Designing a minibinder against Trichinella Usherin

The surface of Trichinella Usherin that this binder covers is mostly loops, with a few strand residues among them. It presents a neighboring phenylalanine and tyrosine amid polar and charged side chains, many of them basic. The binder is a 75-residue miniprotein that lays two helices against this surface.

Target sequence: MLLTVIITRFVASQQTCRGYPYDPKILKCCADYELCPLSKRISHKCCGKRCYSEGNSMCCNRRLVDKCSQFYAACCGYRCYKSDQQLCCDEAILPRCAPAAGCCGRSCIDLDRQICCQGRPVTRCAHGSNAKCCGDRCYDASTQTCSL

Starting binder sequence: NSEEKEVEQQLEQAKKRKKKGKQMYKKRVVEEGDYSEDLEEEYVSFQAYMRKQIERLEKKLKEVRKENKKKKKKQ

This is the structural model for those sequences.
């Protein structure tokens, strides 16, 4: 209960990272592997066990990747893509086919002109939400019903 | 309705993304002092892009809600 016990309890009660004490007021430990700053001024985050800066890197599925754009960067699996120019469909990076683009399987479709029915692009047959799928075909919900 | 909920979620995600972009730009310029004309140009482009996406989703949400109201009247 003397100086040895007090010193041991102080060290043992501190947060540790790979067994090394650190100050949890200014650092965090990424999955017990790497110390990472808690600064408000420069944003650092954990990507799995690695610390990174958001200015230059991003975290895709716990894997660090370089940013391909400052503001448009997004993850497609383990790869960065530019979301204003590209689309991610089932981990495939595709050119963006329209301003209002969507995935239909691994294809890009223009949501203003098409809908996705059973994984296949079909031409939009009605305005707005009235265009609906009945199996693999588009029908107009304002005048028809689907019995499938 | 599931279409209305999906559009509402997309709209919320777009607003959150636009806000995060603003926070990132402020940190780079104000807190880190890392201003450049290229960074500002991309930021302005991104804000305009996100504004258009939000407007498109808000219009779609109005249309979906209007159609749902019509379906309730017919029932």
């Amino acid at each position: 209960m003397l100086l040895t016990v007090i010193i041991t309890r102080f060290v043992a009660s501190q947060q540790t990272c790979r067994g090394y004490p650190y100050d949890p007021k200014i650092l965090k430990c990424c999955a017990d592997y790497e110390l990472c700053p808690l600064s408000k001024r420069i944003s650092h985050k954990c990507c799995g066990k690695r610390c990174y800066s958001e200015g230059n890197s991003m975290c895709c599925n716990r894997r660090l990747v370089d940013k391909c754009s400052q503001f448009y960067a997004a993850c497609c699996g383990y790869r960065c893509y530019k979301s204003d120019q590209q689309l991610c469909c089932d981990e495939a990076i595709l050119p963006r086919c329209a301003p209002a683009a969507g995935c239909c399987g691994r294809s890009c479709i223009d949501l203003d002109r098409q809908i996705c029915c059973q994984g296949r692009p079909v031409t939009r047959c009605a305005h707005g939400s009235n265009a609906k799928c009945c199996g693999d075909r588009c029908y107009d919900a304002s005048t028809q019903t689907c019995s499938l | 309705n599931s279409e209305e909920k999906e559009v509402e979620q997309q709209l919320e995600q777009a607003k959150k993304r636009k806000k995060k972009g603003k926070q990132m730009y402020k940190k780079r310029v104000v807190e880190e002092g890392d201003y450049s004309e290229d960074l500002e140009e991309e930021y302005v482009s991104f804000q305009a892009y996100m504004r258009k996406q939000i407007e498109r989703l808000e219009k779609k949400l109005k249309e979906v809600r209007k159609e749902n109201k019509k379906k309730k009247k017919k029932q």

All structures and outcomes here are computed rather than measured, reflecting how a structure prediction model rates each variant's interface. Mutations are always in the binder, and target residues are identified as such. Each trial is built on and compared with the best design so far, and its mutations are carried forward only if the prediction improves.

1. What happens when the starting design takes Phe46→Ala and Glu63→Leu? The predicted effect is negative. On helix 2, Phe46 rests against target Phe71 and Tyr72, whereas alanine reaches only Tyr72 and loses the backbone hydrogen bond to it. Leu63 gives up a faint contact with target Gly128 and Ser129, and the binder shifts position. Losing the aromatic ring is the likelier cause, though the pair is not separated.

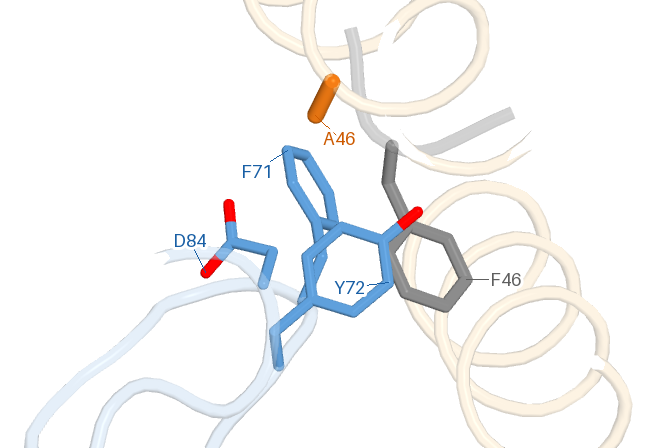
Phe46→Ala is shown with the old side chain in gray, the new one in orange, and target Phe71, Tyr72 and Asp84 in blue. Each close-up shows one of several predicted models, with close polar atoms joined by dashes; the description keeps to bonds found in a majority of the models.

2. How do Ser45→Leu and Arg56→Tyr fare on helix 2? This variant is expected to be a much weaker binder. Ser45 had hydrogen-bonded to target Tyr72, and Arg56 lay against target Ala100. Leucine has no hydroxyl and may crowd the tyrosine, but the variant cannot be placed reliably, so its contacts are unknown.

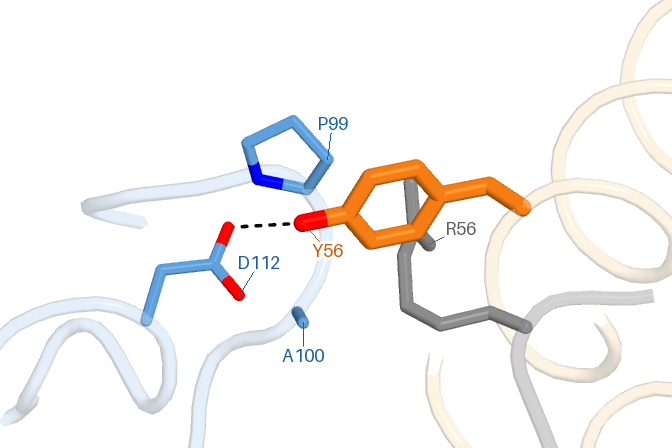
Arg56→Tyr is shown with target Pro99, Ala100 and Asp112.

3. What comes of Arg17→Lys and Arg28→Gln on helix 1? The predicted effect is neutral, and the starting design stays. Lysine preserves the hydrogen bond to target Ser83, and glutamine the one to target Gln70. Other hydrogen-bond donors seem able to stand in for these arginines.

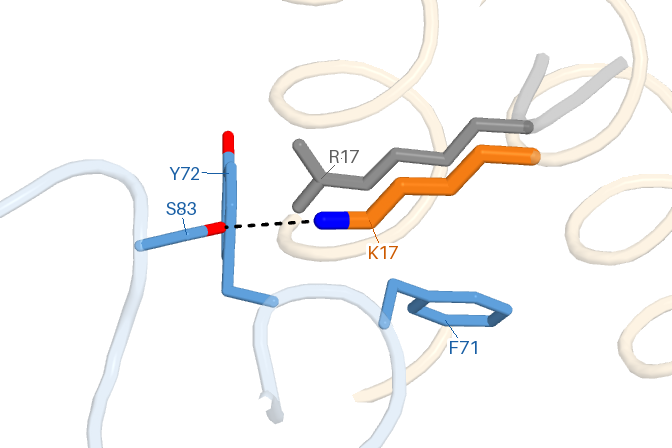
Arg17→Lys appears beside target Phe71, Tyr72 and Ser83.

4. How does the design respond to Glu32→Lys and Tyr49→His? It is expected to be a weaker binder. On helix 1, Lys32 loses the glutamate's contact with target Ile42. On helix 2, Tyr49 spans target Tyr72 and Asp84, while the smaller histidine ring meets only Tyr72. Either loss could matter.

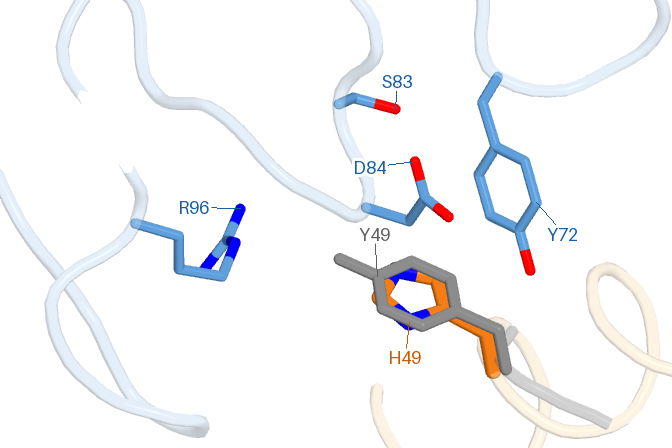
Tyr49→His is drawn with target Tyr72, Ser83, Asp84 and Arg96.

5. What do Tyr49→Trp and Lys71→Arg do? Their predicted effect is positive, and both are carried forward in the new best design so far. Tryptophan keeps the contacts with target Tyr72 and Asp84 and extends to Ser83. Binder Arg17 gains a hydrogen bond to the backbone of target Tyr72, although binder Glu32 loosens from target Ile42. Late in helix 2, Arg71 remains a positive charge near target Lys132, so the broader ring is the more plausible, though unproven, source of the gain.

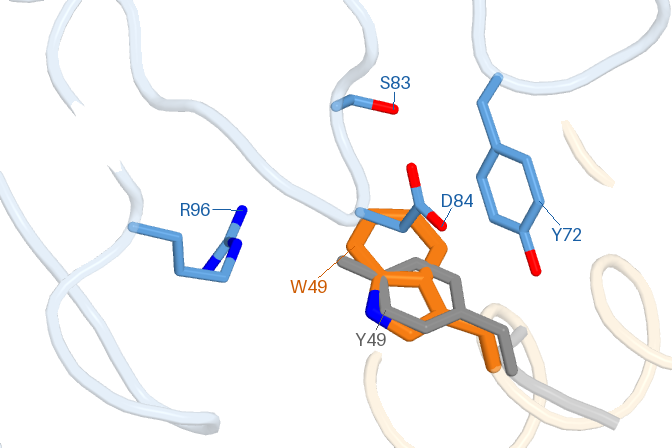
Tyr49→Trp is shown among target Tyr72, Ser83, Asp84 and Arg96.

6. What follows from Tyr25→Asp and Glu63→Asp? The predicted effect is strongly negative. Position 25, on helix 1, still meets target Phe71, and position 63 still grazes target Gly128 and Ser129, so the contacts alone do not explain it. A carboxylate is probably a poor substitute for an aromatic ring against phenylalanine, since it is costly to shield from water.

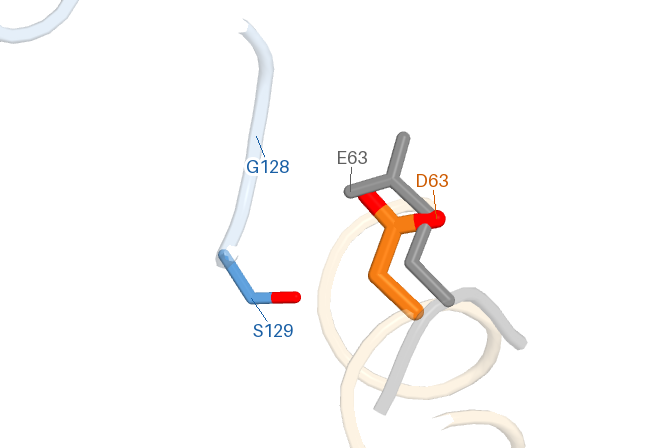
Glu63→Asp appears with target Gly128 and Ser129.

7. How do Ser45→Val and Trp49→Asn change the prediction? A much weaker binder is expected. Valine loses the serine's hydrogen bonds to target Tyr72 and hardly reaches it. Asparagine hydrogen-bonds to that tyrosine but surrenders the tryptophan's packing across target Tyr72, Ser83 and Asp84. Binder Glu42 also loses its bonds to target Ser69 and Gln70. The new polar contacts apparently cannot make up for these losses.

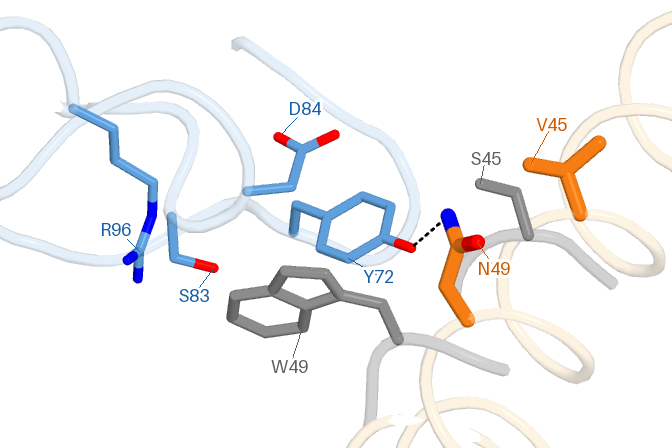
Trp49→Asn and Ser45→Val are drawn with target Tyr72, Ser83, Asp84 and Arg96.

8. What is the effect of Phe46→Trp with Gln53→Val? It is predicted to be negative. Trp46 stays against target Phe71 and Tyr72 and adds a hydrogen bond to the Phe71 backbone. Further along helix 2, Val53 drops a marginal contact with target Pro99, while binder Trp49 trades target Ser83 for Arg96. No clear cause emerges, though the larger ring may unsettle its neighbors.

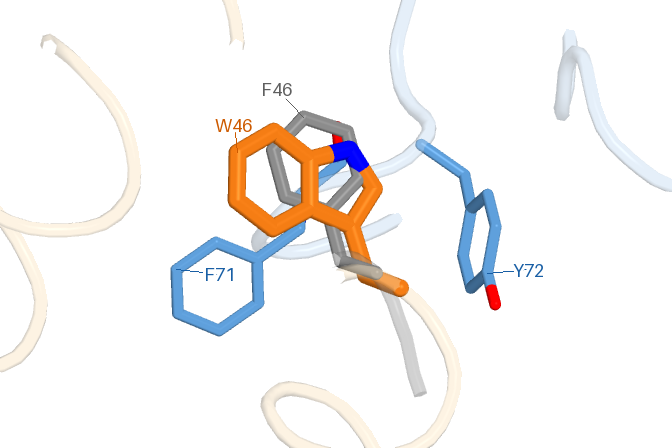
Phe46→Trp is shown beside target Phe71 and Tyr72.

9. Where do Arg17→His and Leu39→Lys lead? The predicted effect is strongly negative, and no dependable binding arrangement emerges. Arg17 had hydrogen-bonded to target Ser83 and the Tyr72 backbone, while Leu39, on helix 2, covered target Gln70 and Phe71. Histidine may be too short for the first role, and lysine brings a charge to the second.

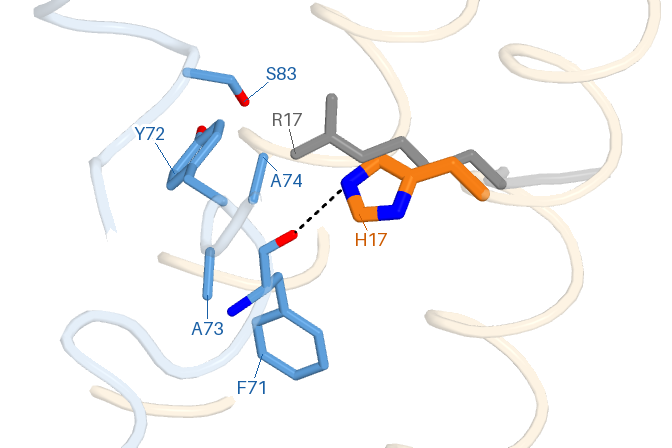
Arg17→His appears with target Phe71, Tyr72, Ala73, Ala74 and Ser83.

10. What happens with Glu32→Lys and Glu42→Asp? The design is expected to be a much weaker binder. On helix 2, Glu42 hydrogen-bonds to target Ser69 and the backbone of Gln70 and Phe71, lying along that loop as far as Tyr72. Aspartate, one carbon shorter, keeps only a contact with target Phe71. Lys32 loses light contacts with target Arg41 and Ile42. Reach at position 42 seems important, though the charge reversal may contribute.

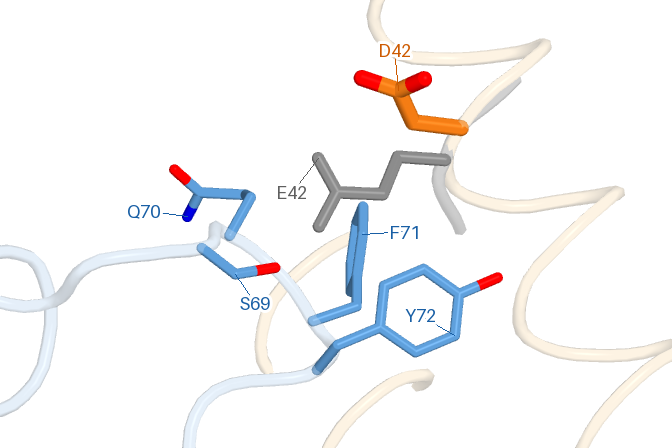
Glu42→Asp is drawn with target Ser69, Gln70, Phe71 and Tyr72.

11. How do Ser45→Tyr and Arg56→Trp fare together? Their predicted effect is negative. Trp56 leaves target Pro99 but lies against Ala100, Leu111 and Asp112, hydrogen-bonding to the aspartate. Tyr45 keeps the backbone bond to target Tyr72 and loses the side-chain one, while binder Glu42 loosens its hold on target Phe71 and Tyr72. Disturbing this loop may outweigh the added contacts.

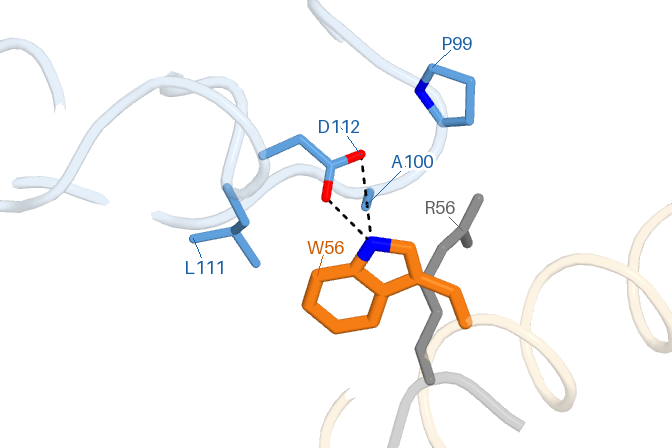
Arg56→Trp is shown with target Pro99, Ala100, Leu111 and Asp112.

12. What comes of Arg17→Ile and Arg56→Met? A much weaker binder is expected, with its position on the target uncertain. Isoleucine's side chain cannot make Arg17's hydrogen bonds to target Tyr72 and Ser83. Methionine could in principle mimic Arg56's packing against target Pro99 and Ala100, which points tentatively to position 17.

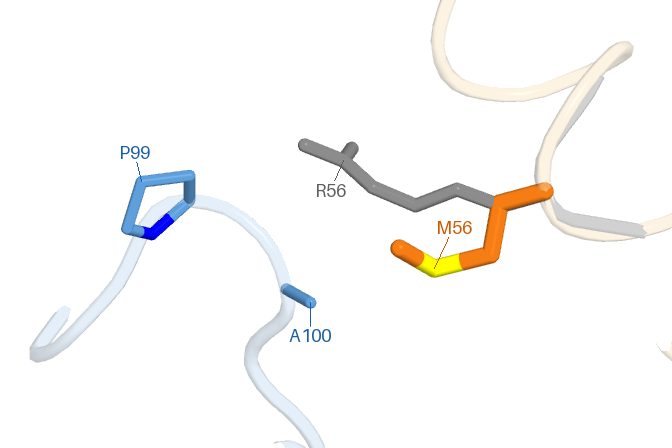
Arg56→Met is shown near target Pro99 and Ala100, with the variant overlaid on the earlier design's pose.

13. What do Lys20→Leu and Tyr43→Asn bring? The predicted effect is strongly negative. On helix 1, Leu20 removes a positive charge near target Lys45 but also a salt bridge to target Glu54. On helix 2, Asn43 still touches target Phe71, with a small polar amide in place of a ring. Either the lost charge pair or the reduced nonpolar surface could be responsible.

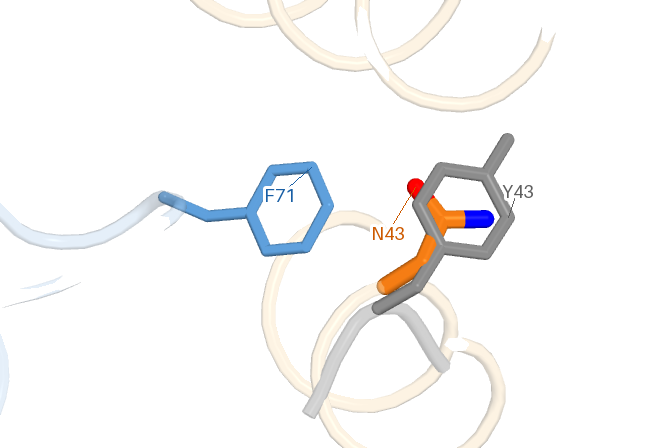
Tyr43→Asn appears beside target Phe71.

14. How does the design take Phe46→Arg and Arg56→Gln? It is expected to be a much weaker binder, and the modelled complex is too uncertain to read. Arginine puts a charge where a ring lay against target Phe71 and Tyr72, probably a poor match. The shorter glutamine may also cover less of target Pro99 and Ala100.

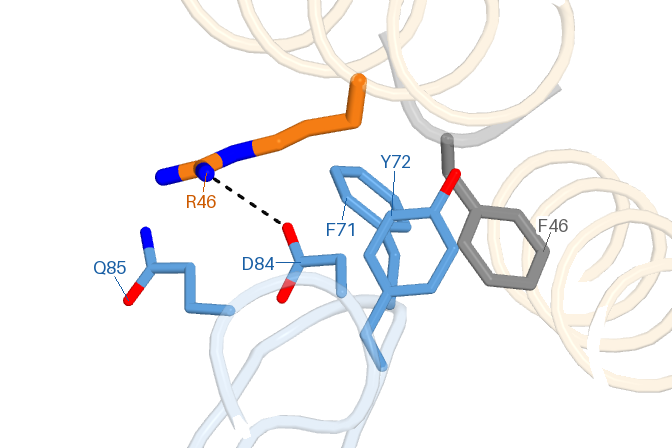
Phe46→Arg is drawn with target Phe71, Tyr72, Asp84 and Gln85.

15. What results from Met24→Leu and Lys27→Ala on helix 1? The predicted effect is positive, and both join the best design so far. Like methionine, leucine sits against target Phe71. Lys27 had brushed target Lys40, Arg41 and Ser43, whereas alanine only skims Arg41, against which binder Glu31 now settles. A less flexible nonpolar side chain, less positive charge beside a basic loop, or both may account for the gain.

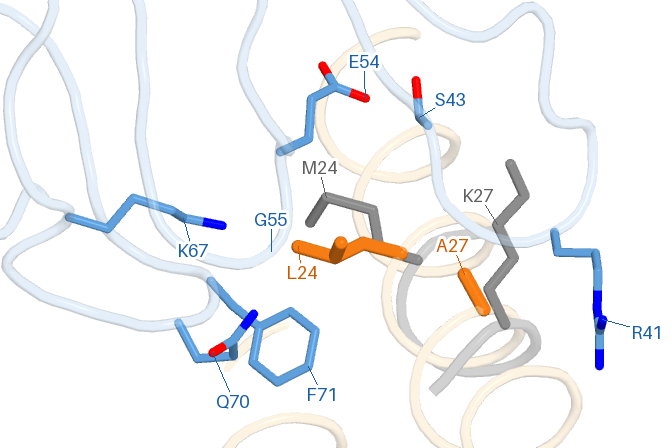
Met24→Leu and Lys27→Ala are shown with target residues including Arg41, Ser43, Gln70 and Phe71.

16. What follows from Ala27→Val and Lys60→Phe? The predicted effect is strongly negative, leaving no trustworthy placement of the binder. Ala27 had only grazed target Arg41, and Lys60, on helix 2, had no consistent target partner. Both replacements add nonpolar surface, but the earlier contacts do not explain so large a drop.

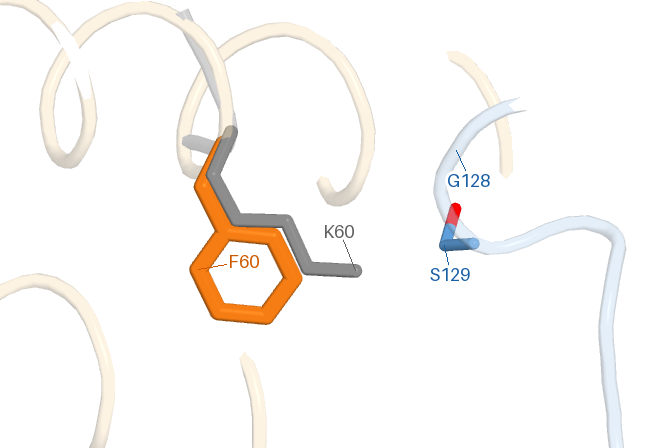
Lys60→Phe is shown with target Gly128 and Ser129, with the variant superimposed on the earlier design's pose.

17. How do Glu31→Asp and Tyr43→Phe turn out? Predicted binding is essentially unchanged, so neither is kept. Asp31 remains against target Arg41, exchanging hydrogen bonds to the backbone of target Arg41 and Ile42 for a salt bridge with the arginine. Phe43 meets target Phe71 as tyrosine did, suggesting that the hydroxyl is dispensable.

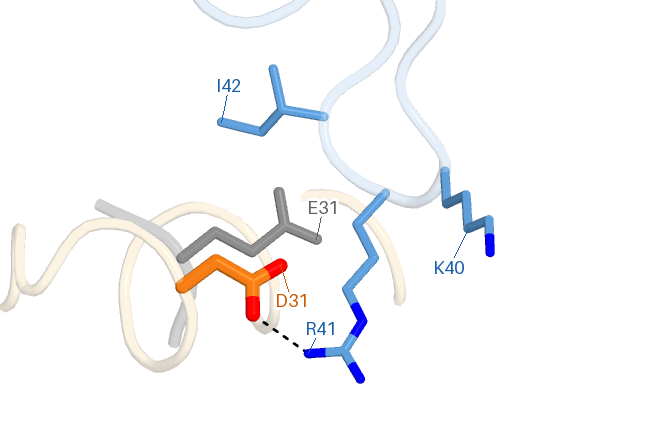
Glu31→Asp appears with target Lys40, Arg41 and Ile42.

18. What is the effect of Glu31→Leu with Glu67→Pro? This variant is expected to be a much weaker binder. Leucine still touches target Arg41 but loses the hydrogen bonds to that loop and offers no salt bridge in return. Pro67 loses slight contacts with target Ser129 and Asn130 and, lacking a backbone amide hydrogen, may disrupt helix 2.

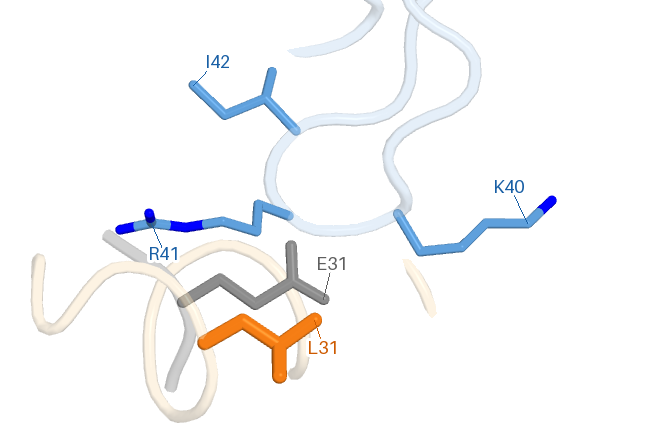
Glu31→Leu is drawn with target Lys40, Arg41 and Ile42.

19. What happens with Arg17→Met and Phe46→Met? The predicted effect is strongly negative. Met17 loses the hydrogen bonds to target Tyr72 and Ser83, scarcely reaching the serine. Met46 retains the contacts with target Phe71 and Tyr72. The missing bonds are the more evident explanation, although a flexible chain may also fit less well than a ring.

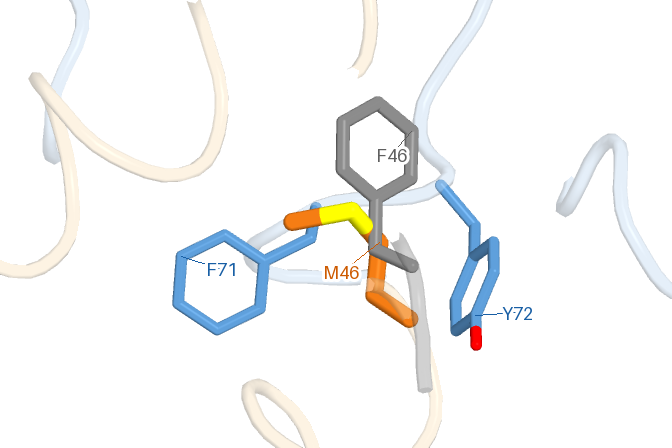
Phe46→Met is shown beside target Phe71 and Tyr72.

The best design overall comes from trial 15 and carries Met24→Leu, Lys27→Ala, Tyr49→Trp and Lys71→Arg. It is expected to be a much stronger binder than the starting design, and its interface is predicted with confidence.

Final binder sequence: NSEEKEVEQQLEQAKKRKKKGKQLYKARVVEEGDYSEDLEEEYVSFQAWMRKQIERLEKKLKEVRKENKKRKKKQ

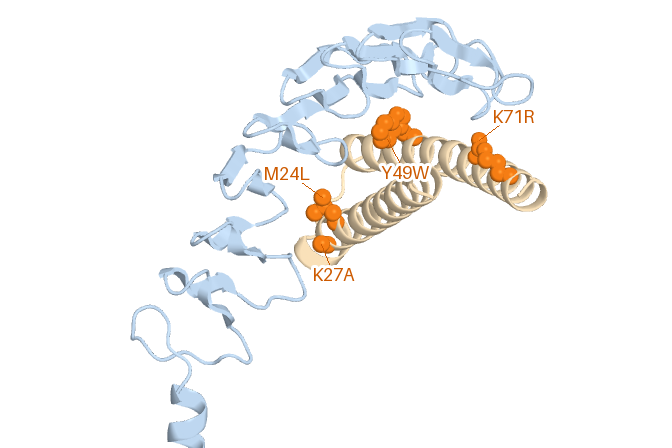
The whole final complex is shown with the target in pale blue, the binder in pale orange, and side chains that differ from the start as orange spheres.

What does this target want from a binder? Because the mutations came in pairs, preferences at single positions are inferences. The predictions favor nonpolar and aromatic cover for target Phe71 and Tyr72. Binder Leu24, Tyr25, Leu39, Tyr43 and Phe46 gather around the phenylalanine, while binder Phe46 and Trp49 meet the tyrosine. Phenylalanine fares best at position 46 and tryptophan at 49, and either tyrosine or phenylalanine serves at 43.

Around that core, the predictions favor polar side chains of suitable reach: a long donor at 17 for target Ser83, arginine or glutamine at 28 for target Gln70, an acid at 31 for target Arg41, a small serine at 45 for target Tyr72, and probably lysine at 20 for target Glu54. Glutamate is favored over aspartate at 42, although in the final model it retains only its packing against target Phe71. Alanine suits position 27, and no variant replacing Arg56, which lies on target Pro99 and Ala100, improves the prediction.

The predictions disfavor charged or small polar residues in place of the nonpolar core, nonpolar replacements for the hydrogen-bonding side chains, bulk at position 45, and possibly proline within helix 2. Added contacts at the edge do not appear to compensate for a poorer fit around the target's two aromatic rings.